# Nanobody substitutions against a HicB-like antitoxin

A phenylalanine sits on one strand of the target site, with a leucine on a nearby strand and a helix carrying acidic residues to one side. The target is the HicB-like antitoxin of toxin-antitoxin system domain-containing protein from Secundilactobacillus malefermentans, and the binder is a nanobody. Nothing here is measured in a lab: every structure and every outcome is computed.

Target sequence: MQNDMVSYPAVLTPLENDHFLISFPDIPGAFATAPCLSDAFSLAVDTLGSALLDRPNLPLPSDPPKNQFGPDGSLTILISVDLTHVA

Starting nanobody: QVQLQESGGGLVQAGGSLRLSCAASGSSIRNLIMGWYRQAPGKQRELVAHSDRYVGPYYADSVKGRFTISRDNAKNTVYLQMNSLKPEDTAVYYCNALRVYPDGSYDKYWGQGTQVTVSS

Modelled complex:
């Protein structure tokens, strides 16, 4: 948990039918969809973990924005994953 | 930019099966969120299924256990296997793709649709 935790900003963007698009600006190709906002948090963790396993090196995370709410109704949150439990 | 072409629709008896195909061009489906929607006459378009790279597929409750979405990256094609079809599955089925950009914005692309008719 302590020294193997990595954190990246995730953007949750509203879609049709109250679904959400999950994307990670620092990790090209790391995206998924969720059927509701509450599912989006756990699916973002899963997406991050899986996308990091696909890569030889960890991308540098961006700082989270001051305003987590975007003009398009999007929400930016910090997602953390423990690399010792990604397997 | 991204072009989607559906095929495989038709007339089928209740209890039967169909497999819809959606061939994509202009981008690899590995880089897209692929999905299927359907619209029956006089009804709103509804999401049927999504296929994501890292998360297992989503299915609408009305089709869970009967429909399966899958990908063939080599053919750049997405499929919807529809089993145990019911008259209420009658609709035009549309393939959909999302191209996701780093800032969380996306472009949405649609095919022209394929008719599925399930007779009782």
């Amino acid at each position: 948990m302590q020294n193997d935790m990595v954190s990246y900003p995730a953007v949750l963007t509203p879609l049709e039918n109250d679904h959400f698009l999950i994307s990670f600006p620092d990790i090209p190709g790391a995206f998924a969809t969720a059927p509701c906002l509450s599912d989006a948090f756990s699916l973002a963790v899963d997406t991050l973990g899986s996308a990091l396993l696909d890569r030889p090196n960890l991308p540098l995370p961006s700082d989270p924005p001051k305003n987590q709410f975007g003009p398009d109704g999007s929400l930016t949150i910090l997602i953390s994953v423990d690399l010792t439990h990604v397997a | 930019q991204v072009q989607l072409q559906e095929s495989g629709g038709g007339l089928v008896q209740a209890g039967g099966s169909l497999r819809l195909s959606c061939a994509a061009s202009g981008s690899s489906i590995r880089n897209l969120i692929m999905g299927w929607y359907r619209q029956a006459p006089g009804k709103q378009r509804e999401l049927v299924a999504h296929s994501d790279r890292y998360v297992g597929p989503y299915y609408a409750d009305s089709v869970k256990g009967r429909f399966t979405i899958s990908r063939d990256n080599a053919k750049n094609t997405v499929y919807l296997q529809m089993n145990s079809l019911k008259p209420e599955d009658t609709a035009v089925y549309y393939c959909n793709a999302l191209r996701v950009y780093p800032d969380g914005s996306y472009d949405k692309y649609w095919g022209q649709g394929t008719q599925v008719t399930v007779s009782s």

Residues are numbered sequentially along each chain, not by an antibody scheme. The nanobody's CDR2 loop lies against the target's Ala32, Thr33 and the helix, while CDR3 covers Leu15, Leu21 and Phe31. Every substitution is in the binder, and each variant is compared with the parent, the best design so far.

1. In this binder, Tyr58→Val in CDR2 with Pro102→Ala and Tyr106→Phe in CDR3 is predicted to reduce binding sharply. In the parent, Tyr58 rests on the target's His19 and Pro35, Pro102 on its Pro25, and Tyr106 on its Thr13, Leu15 and Leu21. The variant cannot be placed reliably on the target, so the loss cannot be traced to any one substitution.

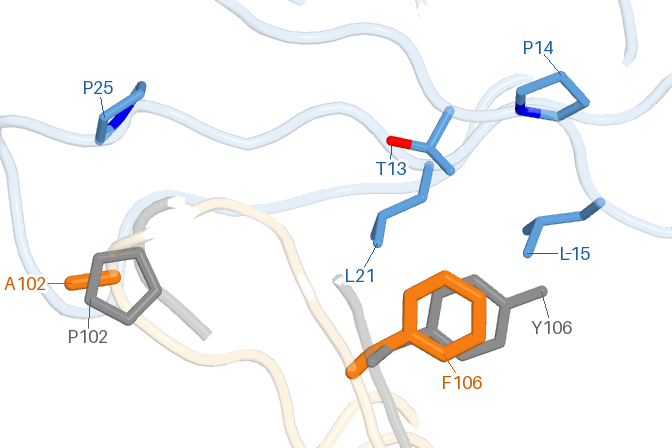
Tyr106→Phe and Pro102→Ala near Thr13, Leu15, Leu21 and Pro25, with old side chains gray, new ones orange and target residues blue. The close-ups each come from a single predicted structure, whose polar contacts are dashed; the text follows the consensus of the predictions, so the two can differ.

2. When Tyr58→Val, Asp103→Arg and Tyr106→Phe are applied, predicted binding weakens greatly. Phe106 keeps the tyrosine's partners, and Arg103 in CDR3 only grazes the target. Val58, however, no longer holds the target's His19 or Pro35, and the binder's Asp52 loses a hydrogen bond to the target's Thr33. The shortened side chain at 58 is a plausible cause, though it is not isolated.

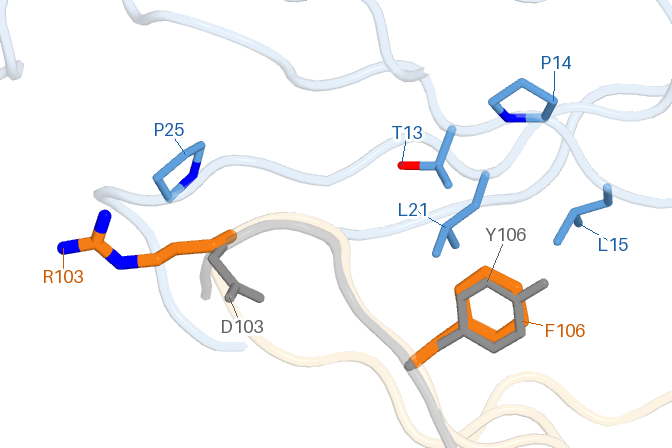
Tyr106→Phe and Asp103→Arg with the target's Thr13, Leu15, Leu21 and Pro25.

3. The Tyr106→Trp variant is predicted to leave this binder less able to bind the target. The larger ring still covers the target's Leu15 and Leu21 but leaves Thr13. The binder also loses hydrogen bonds from Gly104 to Thr13 and from Asp52 to Thr33, and the salt bridge from framework Arg45 to Glu16. The extra bulk may nudge the nanobody out of position.

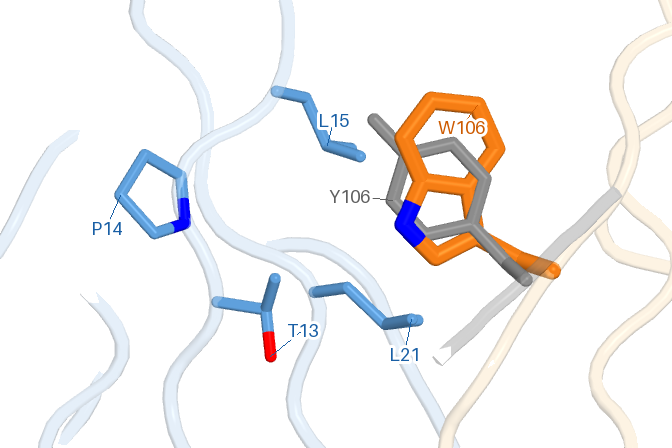
Tyr106→Trp beside the target's Thr13, Pro14, Leu15 and Leu21.

4. In this binder, Pro102→Arg with Tyr106→Gly is expected to cut binding severely. No trustworthy bound arrangement emerges. Glycine has no side chain to cover the target's Leu15 and Leu21, and both substitutions should make CDR3 more flexible, so either could contribute.

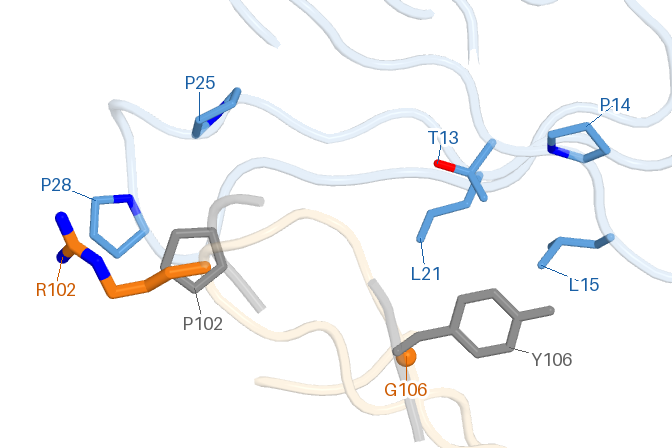
Tyr106→Gly and Pro102→Arg near the target's Leu15, Leu21, Pro25 and Pro28.

5. When Val100→His is applied in CDR3, the modelled interaction becomes much weaker. Histidine touches the target's Leu21 and Phe31 just as valine does, and the binder's Leu98 even gains Leu21, so the contacts alone do not explain the drop. A larger, polar ring probably sits poorly against these two nonpolar side chains.

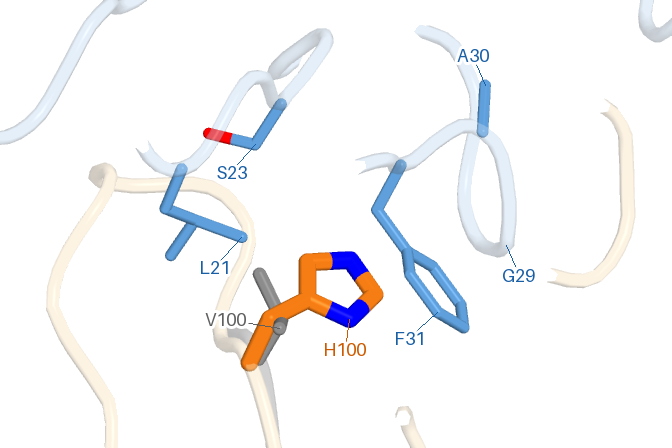
Val100→His with the target's Leu21, Ser23 and Phe31.

6. The Asp52→Glu and Val55→Leu variant, altered twice in CDR2, is predicted to be better able to bind the target. Glu52 keeps the aspartate's contact with the target's Ala32 and its hydrogen bonds to Thr33, backbone included. Leu55 keeps Ala32 and Leu43. Nearby, the binder's Tyr54 gains a hydrogen bond to the target's Arg55, though its Ile33 slips off Ala32 and its Tyr58 off Pro35. Slightly longer side chains of the same chemistry may fit better, but the credit belongs to the pair. This variant becomes the parent.

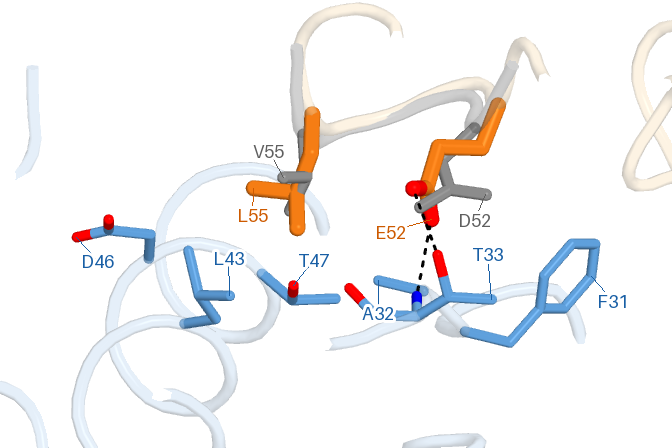
Val55→Leu and Asp52→Glu with the target's Ala32, Thr33 and Leu43.

7. In this binder, Leu32→Ile in CDR1 with His50→Glu in CDR2 lowers predicted binding. Position 32 has little hold on the target either way, and Glu50 bonds to the target's Thr33 as histidine does. However, the binder's Glu52 loses a hydrogen bond to that threonine, and its Leu98 leaves the target's Leu15. Two carboxylates close together may repel each other. The parent is unchanged.

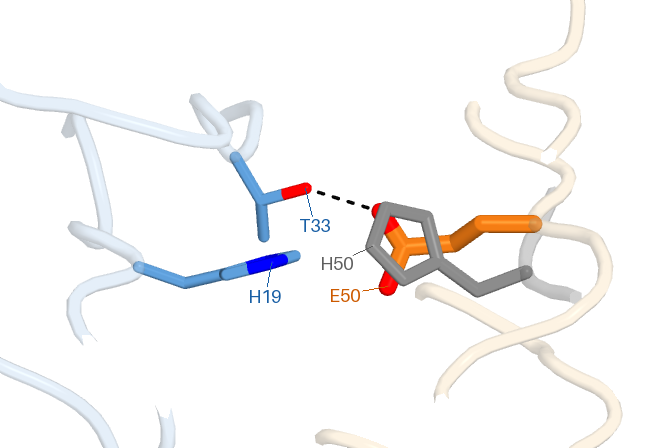
His50→Glu near the target's His19 and Thr33.

8. When Asn31→Leu in CDR1 and Tyr54→Ile in CDR2 are applied, predicted binding falls steeply. Position 31 only brushes the target's Phe31 with either side chain. The parent's Tyr54 lies along the target's helix at Thr47, Ser50, Ala51 and Asp54, touches Ala30, and hydrogen-bonds to Asp54 and Arg55. Isoleucine retains only Ala30 and Thr47, so its shorter reach and missing hydroxyl are the likely cause.

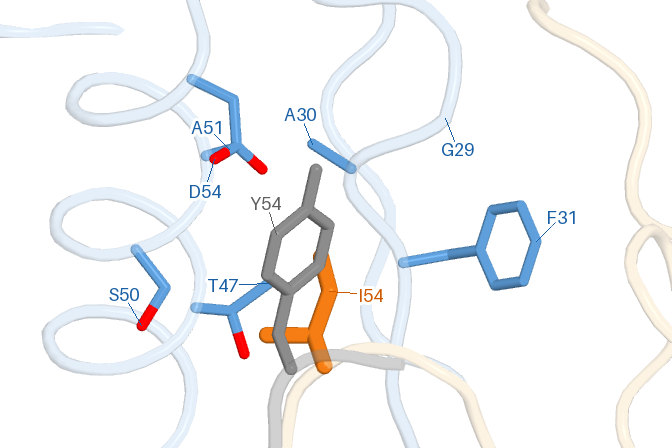
Tyr54→Ile with the target's Ala30, Thr47, Ser50, Ala51 and Asp54.

9. The Ile33→Val variant is expected to leave this binder about as able to bind the target. This CDR1 position packs against the target's Phe31 and Thr33 with either side chain, so the extra carbon of isoleucine seems dispensable. The substitution is not adopted here.

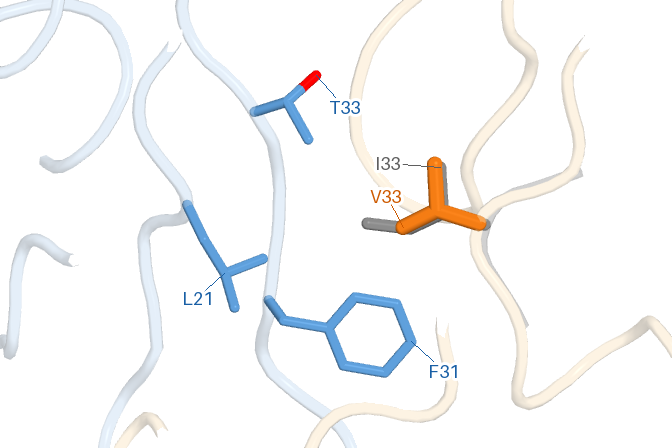
Ile33→Val beside the target's Leu21, Phe31 and Thr33.

10. In this binder, Tyr54→Ser is predicted to reduce binding drastically. Serine keeps a hydroxyl but lacks the ring that lies on the target's helix and carries that group out to Asp54. No dependable complex is obtained. Because this substitution comes alone, it singles out the tyrosine as a likely anchor.

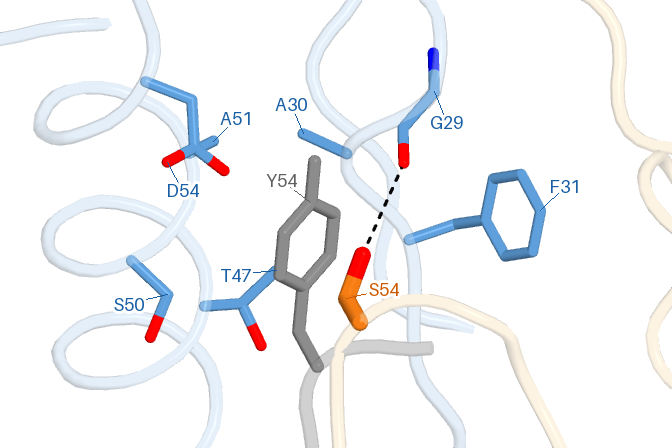
Tyr54→Ser near the target's Thr47, Ser50, Ala51 and Asp54.

11. When Pro102→Lys and Lys108→Asn are applied in CDR3, predicted binding stays about the same. Lys102 mostly lets go of the target's Pro25, and Asn108 cannot make the lysine's salt bridge to Glu16. Small packing gains in CDR1 and CDR2 may compensate, or these contacts may simply contribute little. The parent stays.

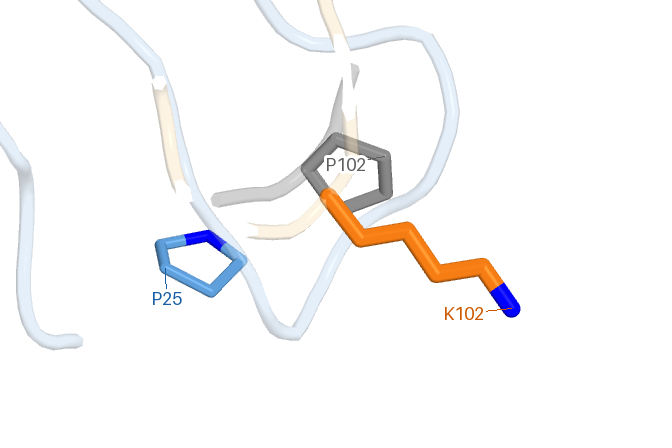
Pro102→Lys next to the target's Pro25.

12. The Asp103→Tyr variant is predicted to bind about as well as the parent. Aspartate only skims the target's Val11, whereas tyrosine settles against Pro25. The binder's Gly104 gains a backbone hydrogen bond to the target's Ser23, while its Tyr54 loses the bond to Arg55. Added contact does not always bring a net gain, and the substitution is set aside.

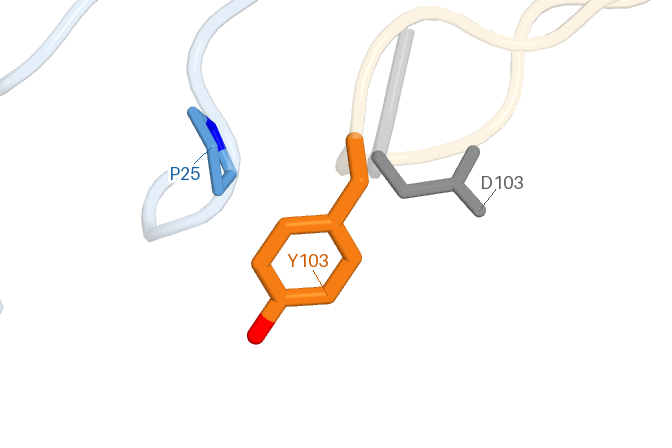
Asp103→Tyr next to the target's Pro25.

13. In this binder, Lys108→Tyr makes little difference to computed binding. The ring leans on the target's Glu16 in place of the salt bridge. Framework Tyr37 gains a hydrogen bond to the target's Asn17, while CDR3 loses contacts with Pro25 and Thr13. As in variant 11, the charge pair appears optional, and the parent is retained.

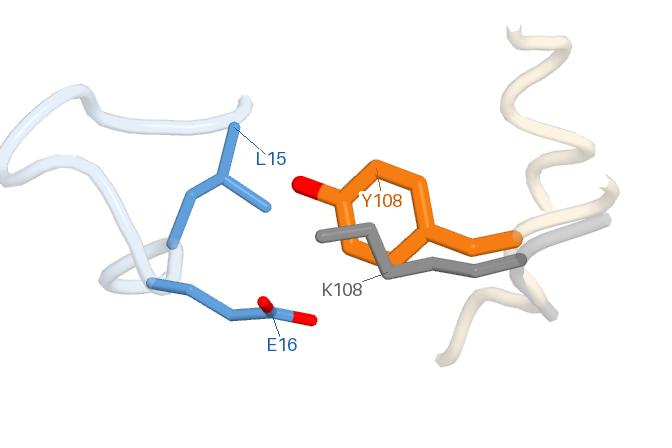
Lys108→Tyr with the target's Leu15 and Glu16.

14. When Leu55→Phe is applied, the interaction is expected to weaken greatly. Phenylalanine keeps the target's Ala32 and Leu43 and adds Asp46 and Thr47. Yet the binder's neighboring Tyr54 loses both its packing and its hydrogen bond with the target's Asp54. The ring is probably too large for this spot and displaces the tyrosine.

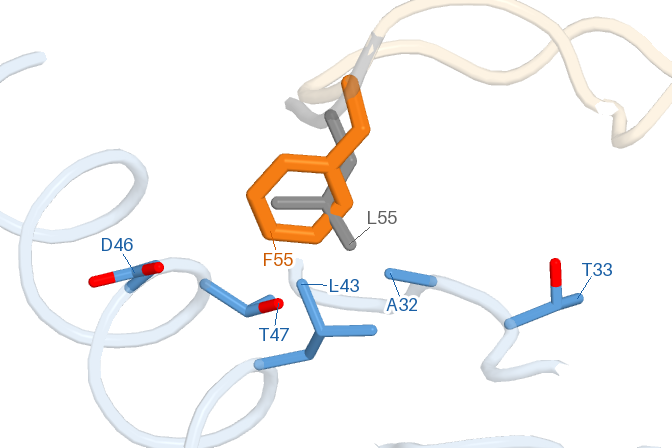
Leu55→Phe among the target's Ala32, Leu43, Asp46 and Thr47.

15. The Val100→Pro variant is predicted to leave this binder better able to bind the target. Proline keeps the target's Leu21 and Phe31, while the binder's Leu98 gains Leu21, Tyr106 gains Thr13 and Tyr37 bonds to Asn17. The bond from its Tyr54 to Arg55 goes. Proline is compact and nonpolar like valine, and its rigid backbone may hold CDR3 in a suitable shape. This is the new parent.

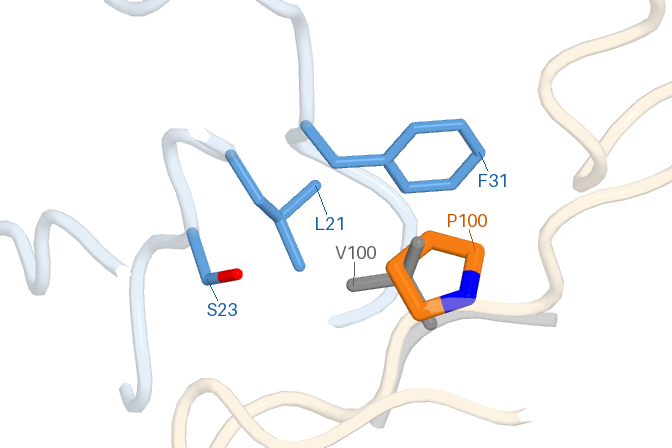
Val100→Pro with the target's Leu21, Ser23 and Phe31.

16. In this binder, Ile33→Val, His50→Ser and Lys108→Arg together boost predicted binding. Val33 touches the target's Phe31 and Thr33, where this parent's isoleucine reaches only Thr33. Ser50 gives up the histidine's packing and hydrogen bond on that threonine, and the binder's Glu52 now packs there, perhaps using the freed space. Arg108 preserves the salt bridge to the target's Glu16. No substitution can take sole credit, and all three are carried forward.

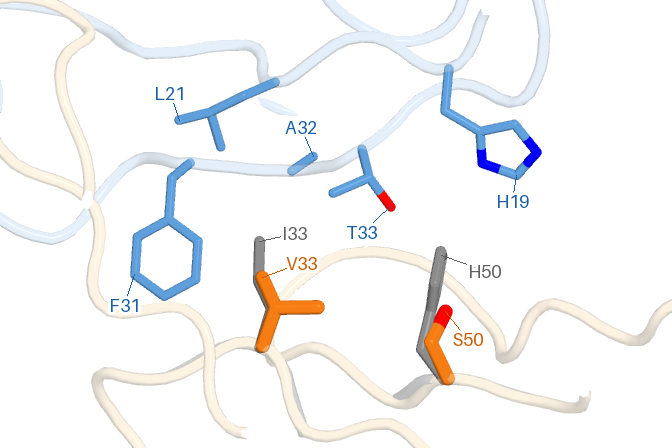
Ile33→Val and His50→Ser near the target's His19, Phe31 and Thr33.

17. When Tyr58→Pro is applied, modelled binding drops sharply. Proline leaves the target's Pro35 and scarcely reaches His19. CDR2 also seems to shift, as the binder's Arg53 trades its salt bridge to the target's Asp54 for contacts with Gly29 and Phe31. Both the missing ring and the constrained backbone could matter. The parent stands.

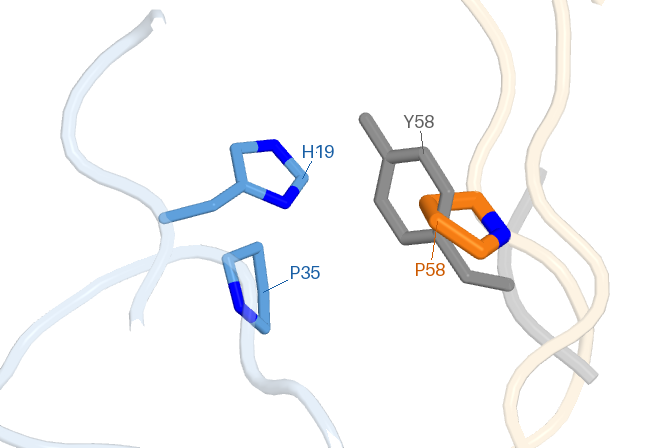
Tyr58→Pro beside the target's His19 and Pro35.

18. The Arg30→Trp and Pro100→Met variant is expected to be far less able to bind the target. Position 30, in CDR1, goes from grazing the target's Phe31 to no stable contact. Met100 still meets Leu21 and Phe31, but the binder's Leu98 loses Leu15 and Leu21, and its Tyr106 loses Thr13. A long, flexible side chain at 100 may unsettle CDR3, although the tryptophan cannot be excluded.

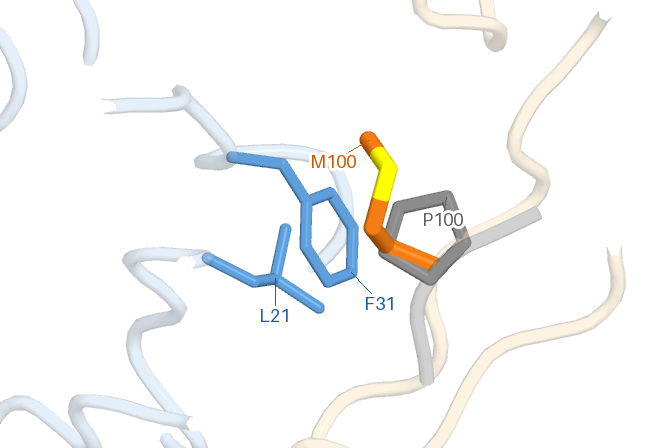
Pro100→Met against the target's Leu21 and Phe31.

19. In this binder, Glu52→Gln, Tyr54→Asn and Pro100→Val are predicted to reduce binding severely. The variant has no reliable position on the target. It removes the charge beside the target's Thr33, the ring on the helix and the proline against Phe31. Variants 10 and 15 suggest that the last two are costly, while the effect of glutamine remains unknown.

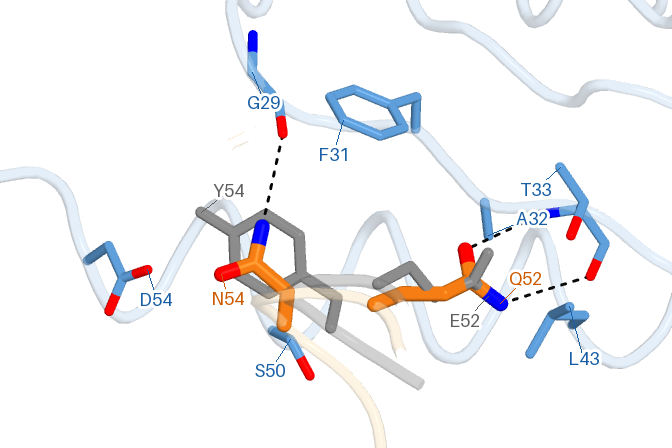
Tyr54→Asn and Glu52→Gln near the target's Ala32, Thr33, Ser50 and Asp54.

The best design overall is variant 16, which carries Ile33→Val, His50→Ser, Asp52→Glu, Val55→Leu, Val100→Pro and Lys108→Arg. It is predicted to bind far better than the starting nanobody, and its interface is modelled with confidence.

Final nanobody: QVQLQESGGGLVQAGGSLRLSCAASGSSIRNLVMGWYRQAPGKQRELVASSERYLGPYYADSVKGRFTISRDNAKNTVYLQMNSLKPEDTAVYYCNALRPYPDGSYDRYWGQGTQVTVSS

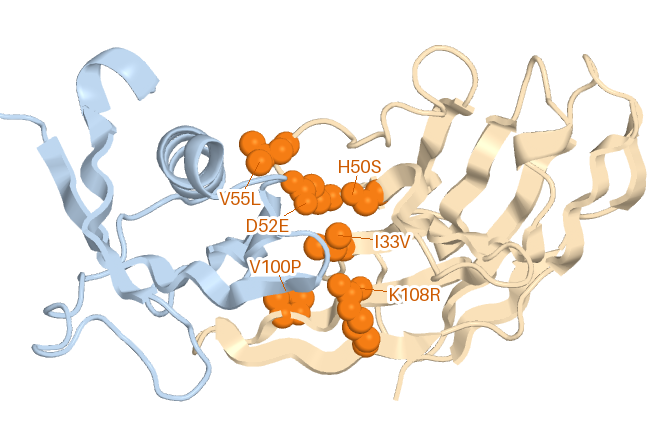
The final complex, with the target pale blue, the binder pale orange and the side chains that differ from the start as orange spheres.

Against this target, the predictions favor a binder that grips the helix with CDR2 and covers the nonpolar strand residues with CDR3. In CDR2, they favor tyrosine at 54, lying along the helix and bonding to the target's Asp54, and tyrosine at 58, over His19 and Pro35. Glutamate at 52, bonding to the target's Thr33, does well together with leucine at 55 on Ala32 and Leu43. In CDR3, they favor compact, rigid proline at 100 against the target's Leu21 and Phe31, and tyrosine at 106 across Thr13, Leu15 and Leu21.

Binder position 33 accepts isoleucine or valine, serine at 50 works in combination, and positions 102, 103 and 108 appear tolerant. The predictions argue against replacing the tyrosines at 54 or 58 with smaller residues, against bulkier rings at 55 or 106, against large or polar side chains at 100, and, less certainly, against a second acid at 50. Throughout, they favor a close fit that preserves neighboring contacts over a bigger side chain that merely touches more of the target.